A minibinder against a MarR family transcriptional regulator

The target is a DNA-binding transcriptional regulator of the MarR family from Actinomycetes, and the sequence used here may be one domain of it.

Target sequence: MGDEPGEAEWLAAVERAIVTARRSMSRRALARLAERRPGPGRRARRDEGQGAVGDAAFAVLDAVEAAERAGTPASVSSLAAALDVDQPRASKLVAGAVEAGLVRRQADQADGRRAFLVRTRAGRTLTERVHRFRQSVFSAAMEDWTPRERAEFARLLTRFVDSLAELSADAPSDPGVTSRERRRPTPGPPDGSAGR

Starting binder, 81 residues: SSEEEILELGKKMKEKLKEEEKKGKSVEEIEKMAKDFLEKLKEKFKDELSDEDVGSALPKVEVALLNEVDDYEEEMKKKQQ

Computed backbone of the complex, before any changes:
């Protein structure tokens, strides 16, 4: 344990920054920032009336976009994993996105019985709108930064996120318990109540 | 209200897109018409709208018009097959 005072201080700062960034990037927080530029906001009423439904639609779009970029097929089961919900809930979310015309099922070339999910033109356009807005917020947050600082931040943040993704892909960091528990039934994990 | 007006204008534009499709306009031409209309709509109501609200009228109209373009594109692909 080579915990120098400087290392612990930097780790705590990173932890606080990530937690704060997650809150600042919530849909409600971003709506408040949008009001700085355009005008009257949708801050309180929109979030109270439509927040969960709107967030669910964007979550599906983000997951399908990620699969498209990775060149991997998006399915209800892969989306269930990506969204951390059980398969019945993922199926319901996907059906809603399909009904809204944001996502569609596309048949596998080699097997017409298999289908995967792709974004429609409407879905891609909506995703692009959200990306442009988020990036305008990031640009404003870094307005006083030098170009070198912005580039270095982007590089280091990406490297950190990739490292976190590697840890998740290798299963939870508690290897003894997680490996055994996945083989044994546990008192509730199969029930989707926590993921509903 | 502005929300009702946006939805009504969008409905009329969707009907116009379908009329132009019947005239044999290309998918690209139909898409341009939809996007030009959406740009004008955004400009006319910019002080009253936010682009992030998926449930507001402007995003609903955008989805509806782009779905029409998507449907037309699928029709055209089937005619070529």
């Amino acid at each position: 344990m080579g915990d120098e005072p400087g290392e612990a201080e930097w780790l705590a700062a990173v932890e606080r920054a990530i937690v704060t960034a997650r809150r600042s990037m919530s849909r409600r927080a971003l709506a408040r920032l949008a009001e700085r530029r355009p005008g009257p906001g949708r801050r309180a009423r929109r979030d109270e009336g439509q927040g969960a439904v709107g967030d669910a639609a964007f979550a599906v779009l983000d997951a399908v976009e990620a699969a498209e970029r990775a060149g991997t097929p998006a399915s209800v089961s892969s989306l269930a994993a990506a969204l951390d919900v059980d398969q019945p809930r993922a199926s319901k979310l996907v059906a809603g996105a399909v009904e809204a015309g944001l996502v569609r099922r596309q048949a596998d070339q080699a097997d017409g019985r298999r289908a995967f999910l792709v974004r429609t033109r409407a879905g891609r356009t909506l995703t692009e709108r959200v990306h442009r807005f988020r990036q305008s917020v990031f640009s404003a947050a870094m307005e006083d930064w030098t170009p070198r600082e912005r580039a270095e931040f982007a590089r280091l943040l990406t490297r950190f996120v990739d490292s976190l993704a590697e840890l998740s892909a290798d299963a939870p960091s508690d290897p003894g318990v997680t490996s055994r528990e996945r083989r044994r039934p546990t008192p509730g994990p199969p029930d989707g109540s926590a993921g509903r | 209200s502005s929300e009702e007006e946006i939805l009504e204008l969008g409905k009329k534009m969707k009907e116009k897109l379908k009329e132009e499709e019947k005239k044999g306009k290309s998918v690209e031409e139909i898409e341009k018409m939809a996007k030009d209309f959406l740009e004008k709509l955004k400009e006319k109501f910019k002080d009253e709208l936010s682009d992030e609200d998926v449930g507001s009228a402007l995003p609903k109209v955008e989805v509806a018009l782009l779905n029409e373009v998507d449907d037309y594109e699928e029709e055209m692909k089937k005619k070529q097959q």

The site lies around a target helix carrying Arg121, Ala122, Thr125 and Arg129, with Gly101 and Leu102 in a nearby loop and Arg104 on a strand. The starting binder faces it mainly with its third helix. All structures and binding changes described here come from computational prediction, with nothing measured at the bench. Each design is made from, and compared with, the current lead, which at first is the starting binder.

The first design puts valine in place of Leu66, a third-helix residue of the binder that rests against target Arg121, Ala122 and Thr125. With valine there, the binder is predicted to bind the target worse, and the change is dropped. No reliable bound arrangement emerges. Valine is shorter than leucine and less suited to a helix, so it may fail to reach across this patch.

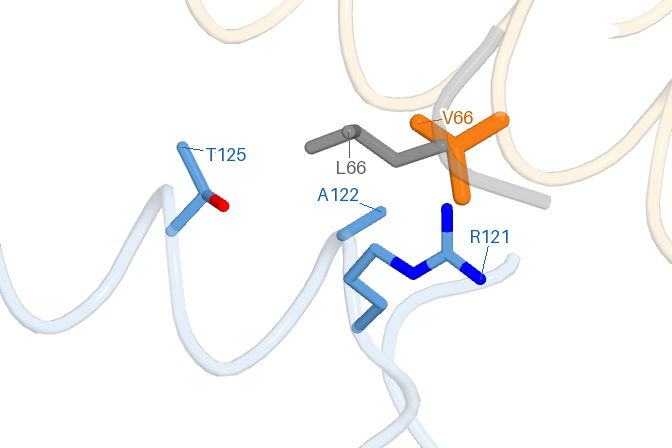
Valine in place of binder Leu66, with the old side chain gray, the new one orange, and target Arg121, Ala122 and Thr125 blue. In every panel, a dashed line is a polar contact in that particular model; the text goes by what most predictions agree on, which may be fewer bonds.

The next design has tyrosine in place of Glu62, which lies against target Thr125 and forms a salt bridge with target Arg129. The change compromises predicted affinity and is not kept. The binder's placement becomes uncertain, but a likely cost is the charge pairing with Arg129, which a neutral ring cannot reproduce.

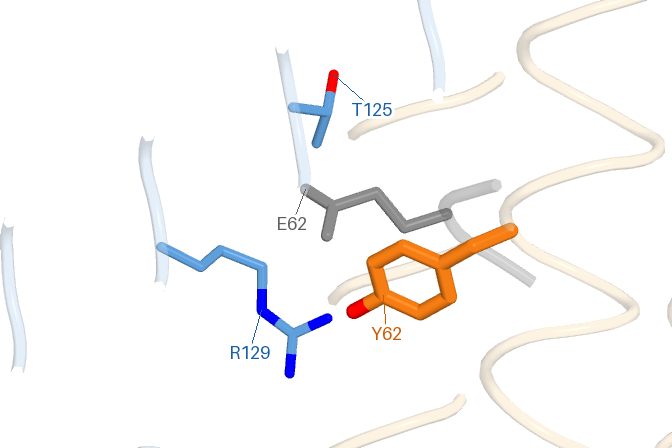
Tyrosine in place of binder Glu62, beside target Thr125 and Arg129.

Further along the third helix, methionine goes in place of Glu73, a salt-bridge partner of target Arg121. Computed affinity decreases relative to the current lead, so glutamate stays. The new contacts cannot be read with confidence. Binder Glu31 and Asp70 also pair with this arginine, and the result suggests that they do not make Glu73 redundant.

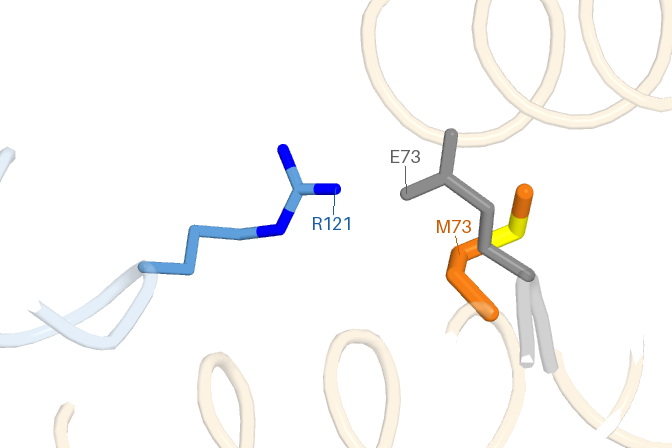
Methionine in place of binder Glu73, beside target Arg121.

On the binder's second helix, tyrosine is tried in place of Glu31, which both touches target Arg121 and pairs with its charge. Modelled binding is about preserved, and the current lead stands. The binder shifts, and Tyr31 lies against Arg121 without a salt bridge. Aromatic rings often sit well against arginine, which may offset the lost attraction.

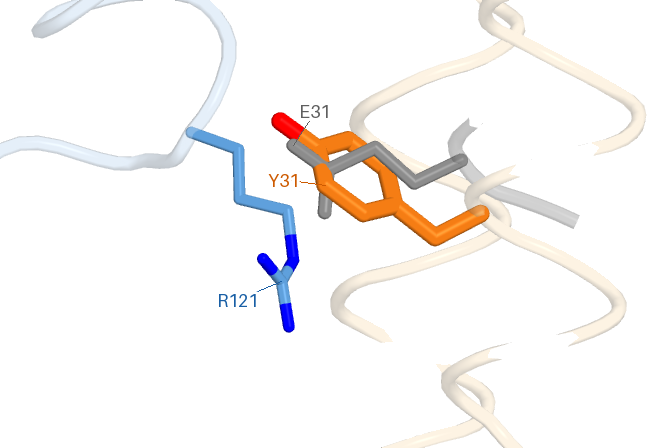
Tyrosine in place of binder Glu31, beside target Arg121.

The following design combines glutamine in place of Asp53 with glycine in place of Glu73. Asp53 has no consistent target contact, while Glu73 pairs with target Arg121. With both changes, the binder is expected to bind worse, and neither is kept. The complex is poorly defined. Glycine removes the salt bridge and may loosen the helix, which would fit the methionine result, though a contribution from Gln53 cannot be excluded.

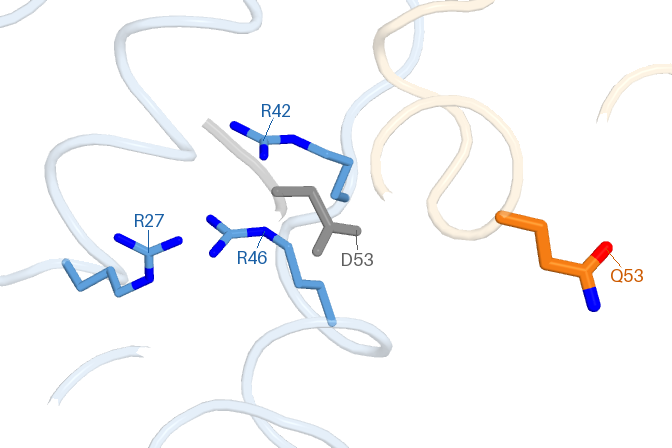
Glutamine in place of binder Asp53, with the variant laid onto the earlier design's pose and target Arg27, Arg42 and Arg46 drawn.

Next comes valine in place of Glu74, which only grazes target Arg104. The change boosts predicted affinity, and this design becomes the current lead. Val74 makes no lasting contact of its own, but the binder repositions and its Asp70 gains a salt bridge with Arg104. The benefit therefore seems indirect, and says little about which side chain the target prefers here.

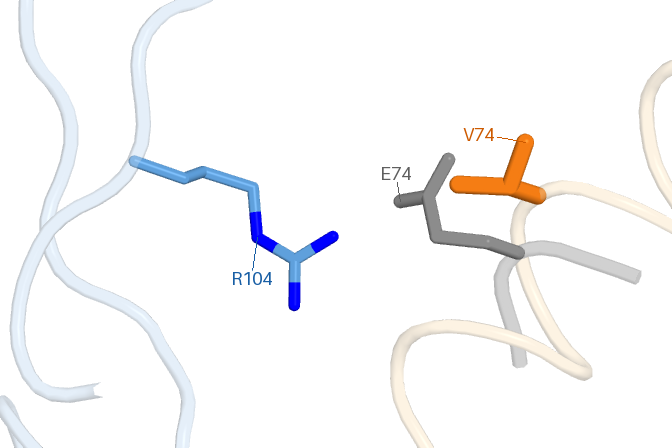
Valine in place of binder Glu74, near target Arg104.

With Val74 carried forward, a design takes tryptophan in place of Glu31 and asparagine in place of Asp70. Both acids touch target Arg121 and form salt bridges with it. Asp70 also hydrogen bonds to that residue's backbone and pairs with target Arg104. Computed affinity decreases sharply against the current lead, and both changes are discarded. No dependable binding geometry is found. Removing two negative charges around Arg121 is a plausible cause, as is the bulk of tryptophan, but the effects cannot be separated.

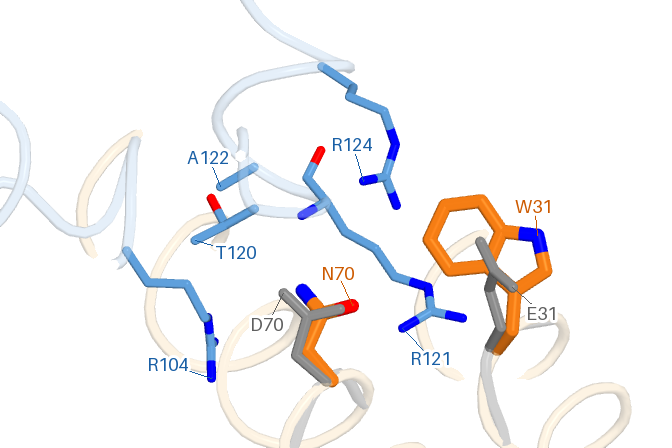
Asparagine in place of binder Asp70 and tryptophan in place of Glu31, laid onto the earlier design's pose near target Arg104, Thr120, Arg121, Ala122 and Arg124.

Another pair puts arginine in place of Leu66 and serine in place of Glu73. The leucine covers target Arg121, Ala122 and Thr125, and the glutamate pairs with Arg121. Modelled binding is greatly diminished, so the current lead stays. The prediction does not settle on a bound position. Adding a positive charge beside Arg121 while removing a negative one probably works against this basic surface, although neither change is tested alone.

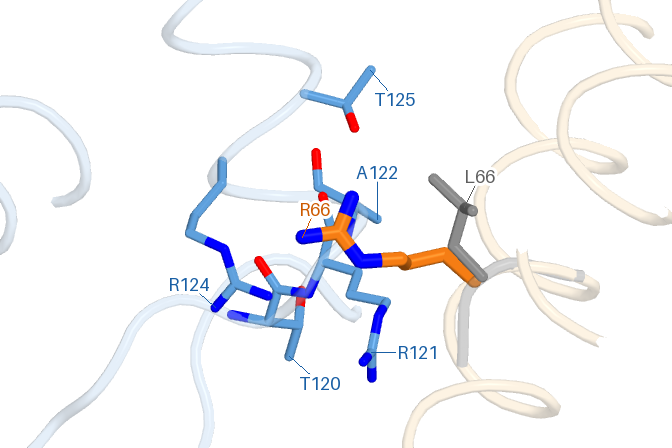
Arginine in place of binder Leu66, laid onto the earlier design's pose near target Arg121, Ala122, Arg124 and Thr125.

Methionine then goes in place of Glu52, which has no stable target contact in the current lead. With this change, the binder is predicted to bind about as well as before, and it is not adopted. The binder shifts and Met52 meets target Arg45 and Arg46. These contacts lie outside the main site and apparently bring no net benefit.

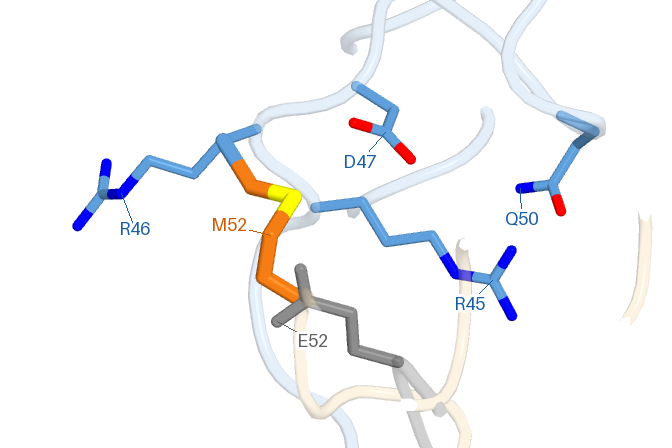
Methionine in place of binder Glu52, with target Arg45, Arg46, Asp47 and Gln50.

The next design has tyrosine in place of Leu66, the residue lying over target Arg121, Ala122 and Thr125. The change spares predicted affinity, and the current lead keeps its leucine. Tyr66 touches the same three residues. Taken with the valine and arginine designs, this suggests that the position suits an uncharged side chain with enough reach, and has room for a ring.

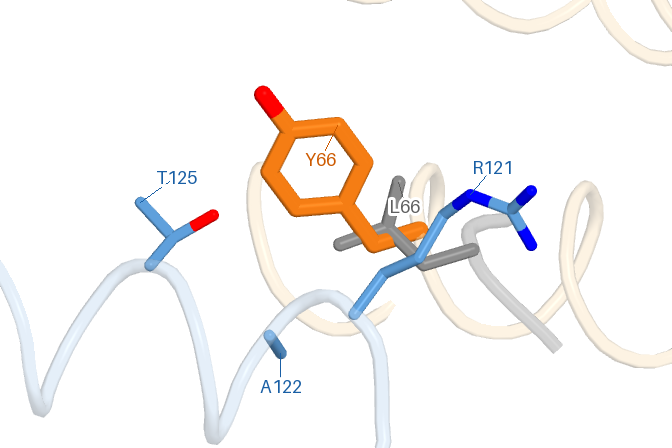
Tyrosine in place of binder Leu66, beside target Arg121, Ala122 and Thr125.

Asparagine in place of Glu52 is then paired with leucine in place of Glu62. Glu52 has no regular partner, whereas Glu62 forms the salt bridge to target Arg129. Computed affinity falls far below that of the current lead, and the pair is dropped. The binder cannot be placed reliably. Loss of the Arg129 pairing is the likelier cause, in line with the tyrosine result at position 62, but Asn52 may share in it.

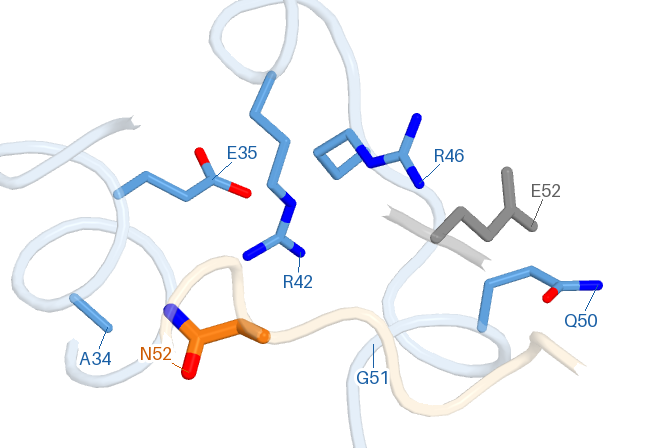
Asparagine in place of binder Glu52, laid onto the earlier design's pose among target residues including Glu35, Arg42, Arg46 and Gln50.

Leucine is tried in place of Asn67, which lightly brushes target Gly101, Arg104, Thr120 and Ala122. Modelled binding is strongly diminished, and asparagine is retained. There is no trustworthy complex to inspect, and such light contacts do not explain so large a loss. Possibly the spot is too tight or too polar for leucine.

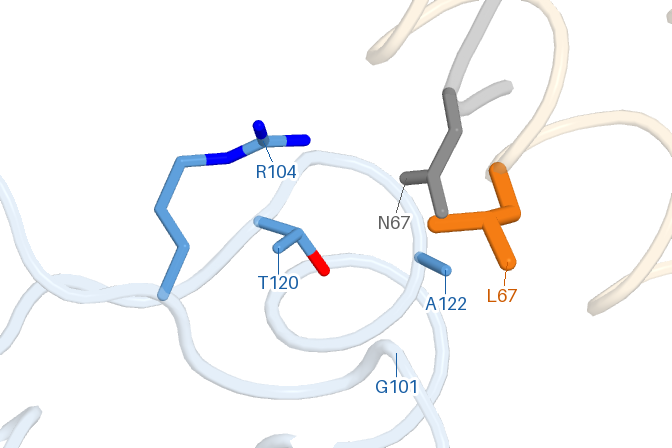
Leucine in place of binder Asn67, with target Gly101, Arg104, Thr120 and Ala122.

Methionine next goes in place of Asp70, which forms salt bridges with target Arg104 and Arg121 and a hydrogen bond to the Arg121 backbone. With methionine there, the binder is expected to bind far worse, and the change is rejected. The bound arrangement is again uncertain. Methionine has no charge and accepts hydrogen bonds poorly, so the loss probably reflects those missing polar interactions, consistent with the earlier design containing Asn70.

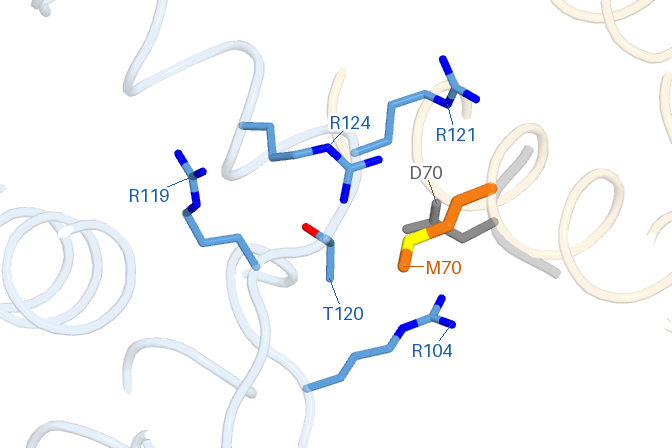
Methionine in place of binder Asp70, with target Arg104, Arg119, Thr120, Arg121 and Arg124.

Earlier in the third helix, phenylalanine goes in place of Pro59, which makes no sustained contact with the target. The change greatly boosts predicted affinity, and this design becomes the current lead. Phe59 settles against target Ala52, Val53, Leu102 and Leu126. The binder shifts, its Leu49 reaches target Ala44, and its Asp70 loses the salt bridge to target Arg104. The ring probably helps by burying a nonpolar patch that proline leaves unused. Removing proline may also steady the helix.

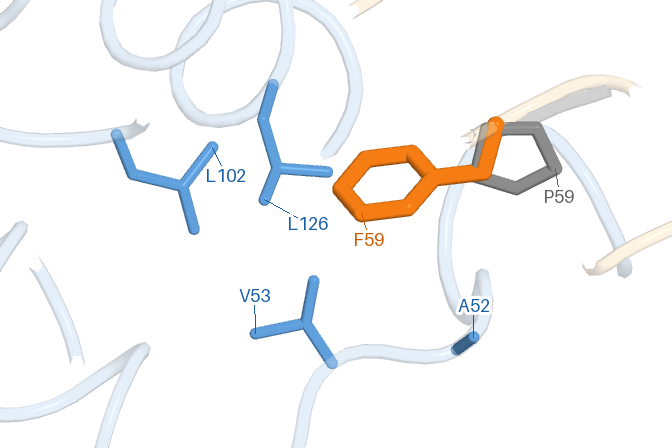
Phenylalanine in place of binder Pro59, with the old binder laid onto the new pose beside target Ala52, Val53, Leu102 and Leu126.

From there, a design puts tryptophan in place of Phe59 and glutamate in place of Val74. Phe59 occupies the nonpolar patch, while Val74 has no persistent contact. Computed affinity increases over the current lead, and both changes are kept. Trp59 lies against target Gly49, Val53, Leu102 and Leu126, and Glu74 now forms a salt bridge with target Arg104. Binder Asn67 gains a hydrogen bond to the backbone of target Gly101, and binder Leu49 leaves target Ala44. The larger ring may fill the patch more fully, and glutamate may be better placed than it is in the starting binder, but neither change can take the credit alone.

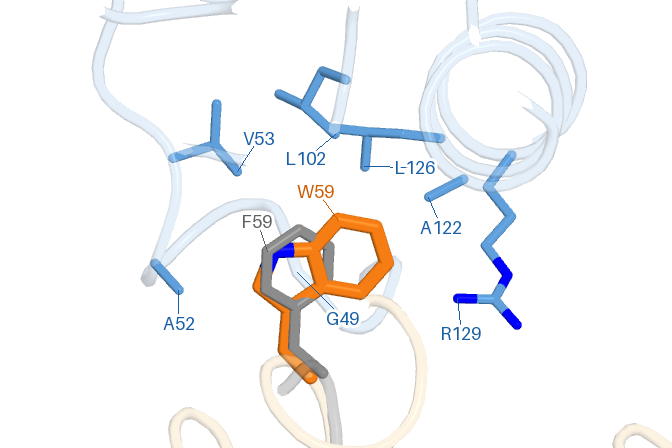
Tryptophan in place of binder Phe59, among target residues including Gly49, Val53, Leu102 and Leu126.

This last design is the best overall, with a confidently modelled interface and far better predicted binding than the starting binder. Because position 74 has returned to glutamate, tryptophan in place of Pro59 is its only net change.

Final binder: SSEEEILELGKKMKEKLKEEEKKGKSVEEIEKMAKDFLEKLKEKFKDELSDEDVGSALWKVEVALLNEVDDYEEEMKKKQQ

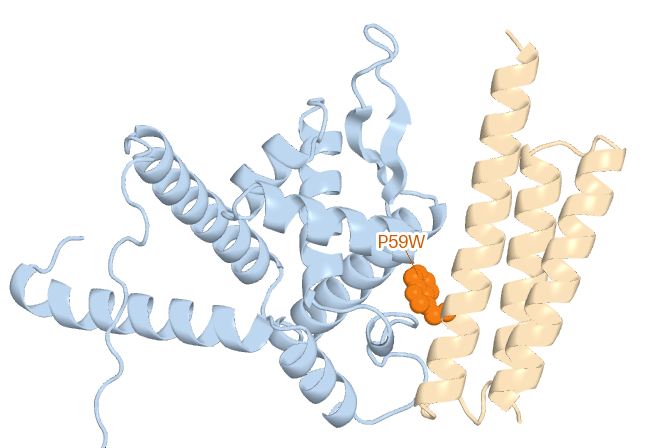
The whole final complex, with the target pale blue, the binder pale orange and Trp59, the side chain that differs from the start, as orange spheres.

For this target, the predictions favor a helix that offers a large aromatic side chain followed by a run of well-placed acids. Binder position 59 does well with phenylalanine or tryptophan against target Val53, Leu102 and Leu126. Binder Glu62 should stay acidic for target Arg129, as should Asp70 and Glu73 for target Arg121, with Asp70 also reaching the backbone. Among these, binder position 66 favors leucine or tyrosine over target Arg121 and Ala122, flanked by the binder's Val63 and Val69, and position 67 favors the small, polar asparagine beside target Gly101.

The edges of the interface appear more forgiving. Binder position 31 accepts glutamate or tyrosine, and position 52 accepts glutamate or methionine. Binder Asp71 and Glu74 pair with target Arg104 in the final complex, though the value of an acid at 74 seems to depend on how the binder sits. The predictions argue against keeping proline at 59, removing the charge at 62, 70 or 73, shortening position 66 to valine or putting leucine at 67, and probably against bringing a positive charge next to target Arg121.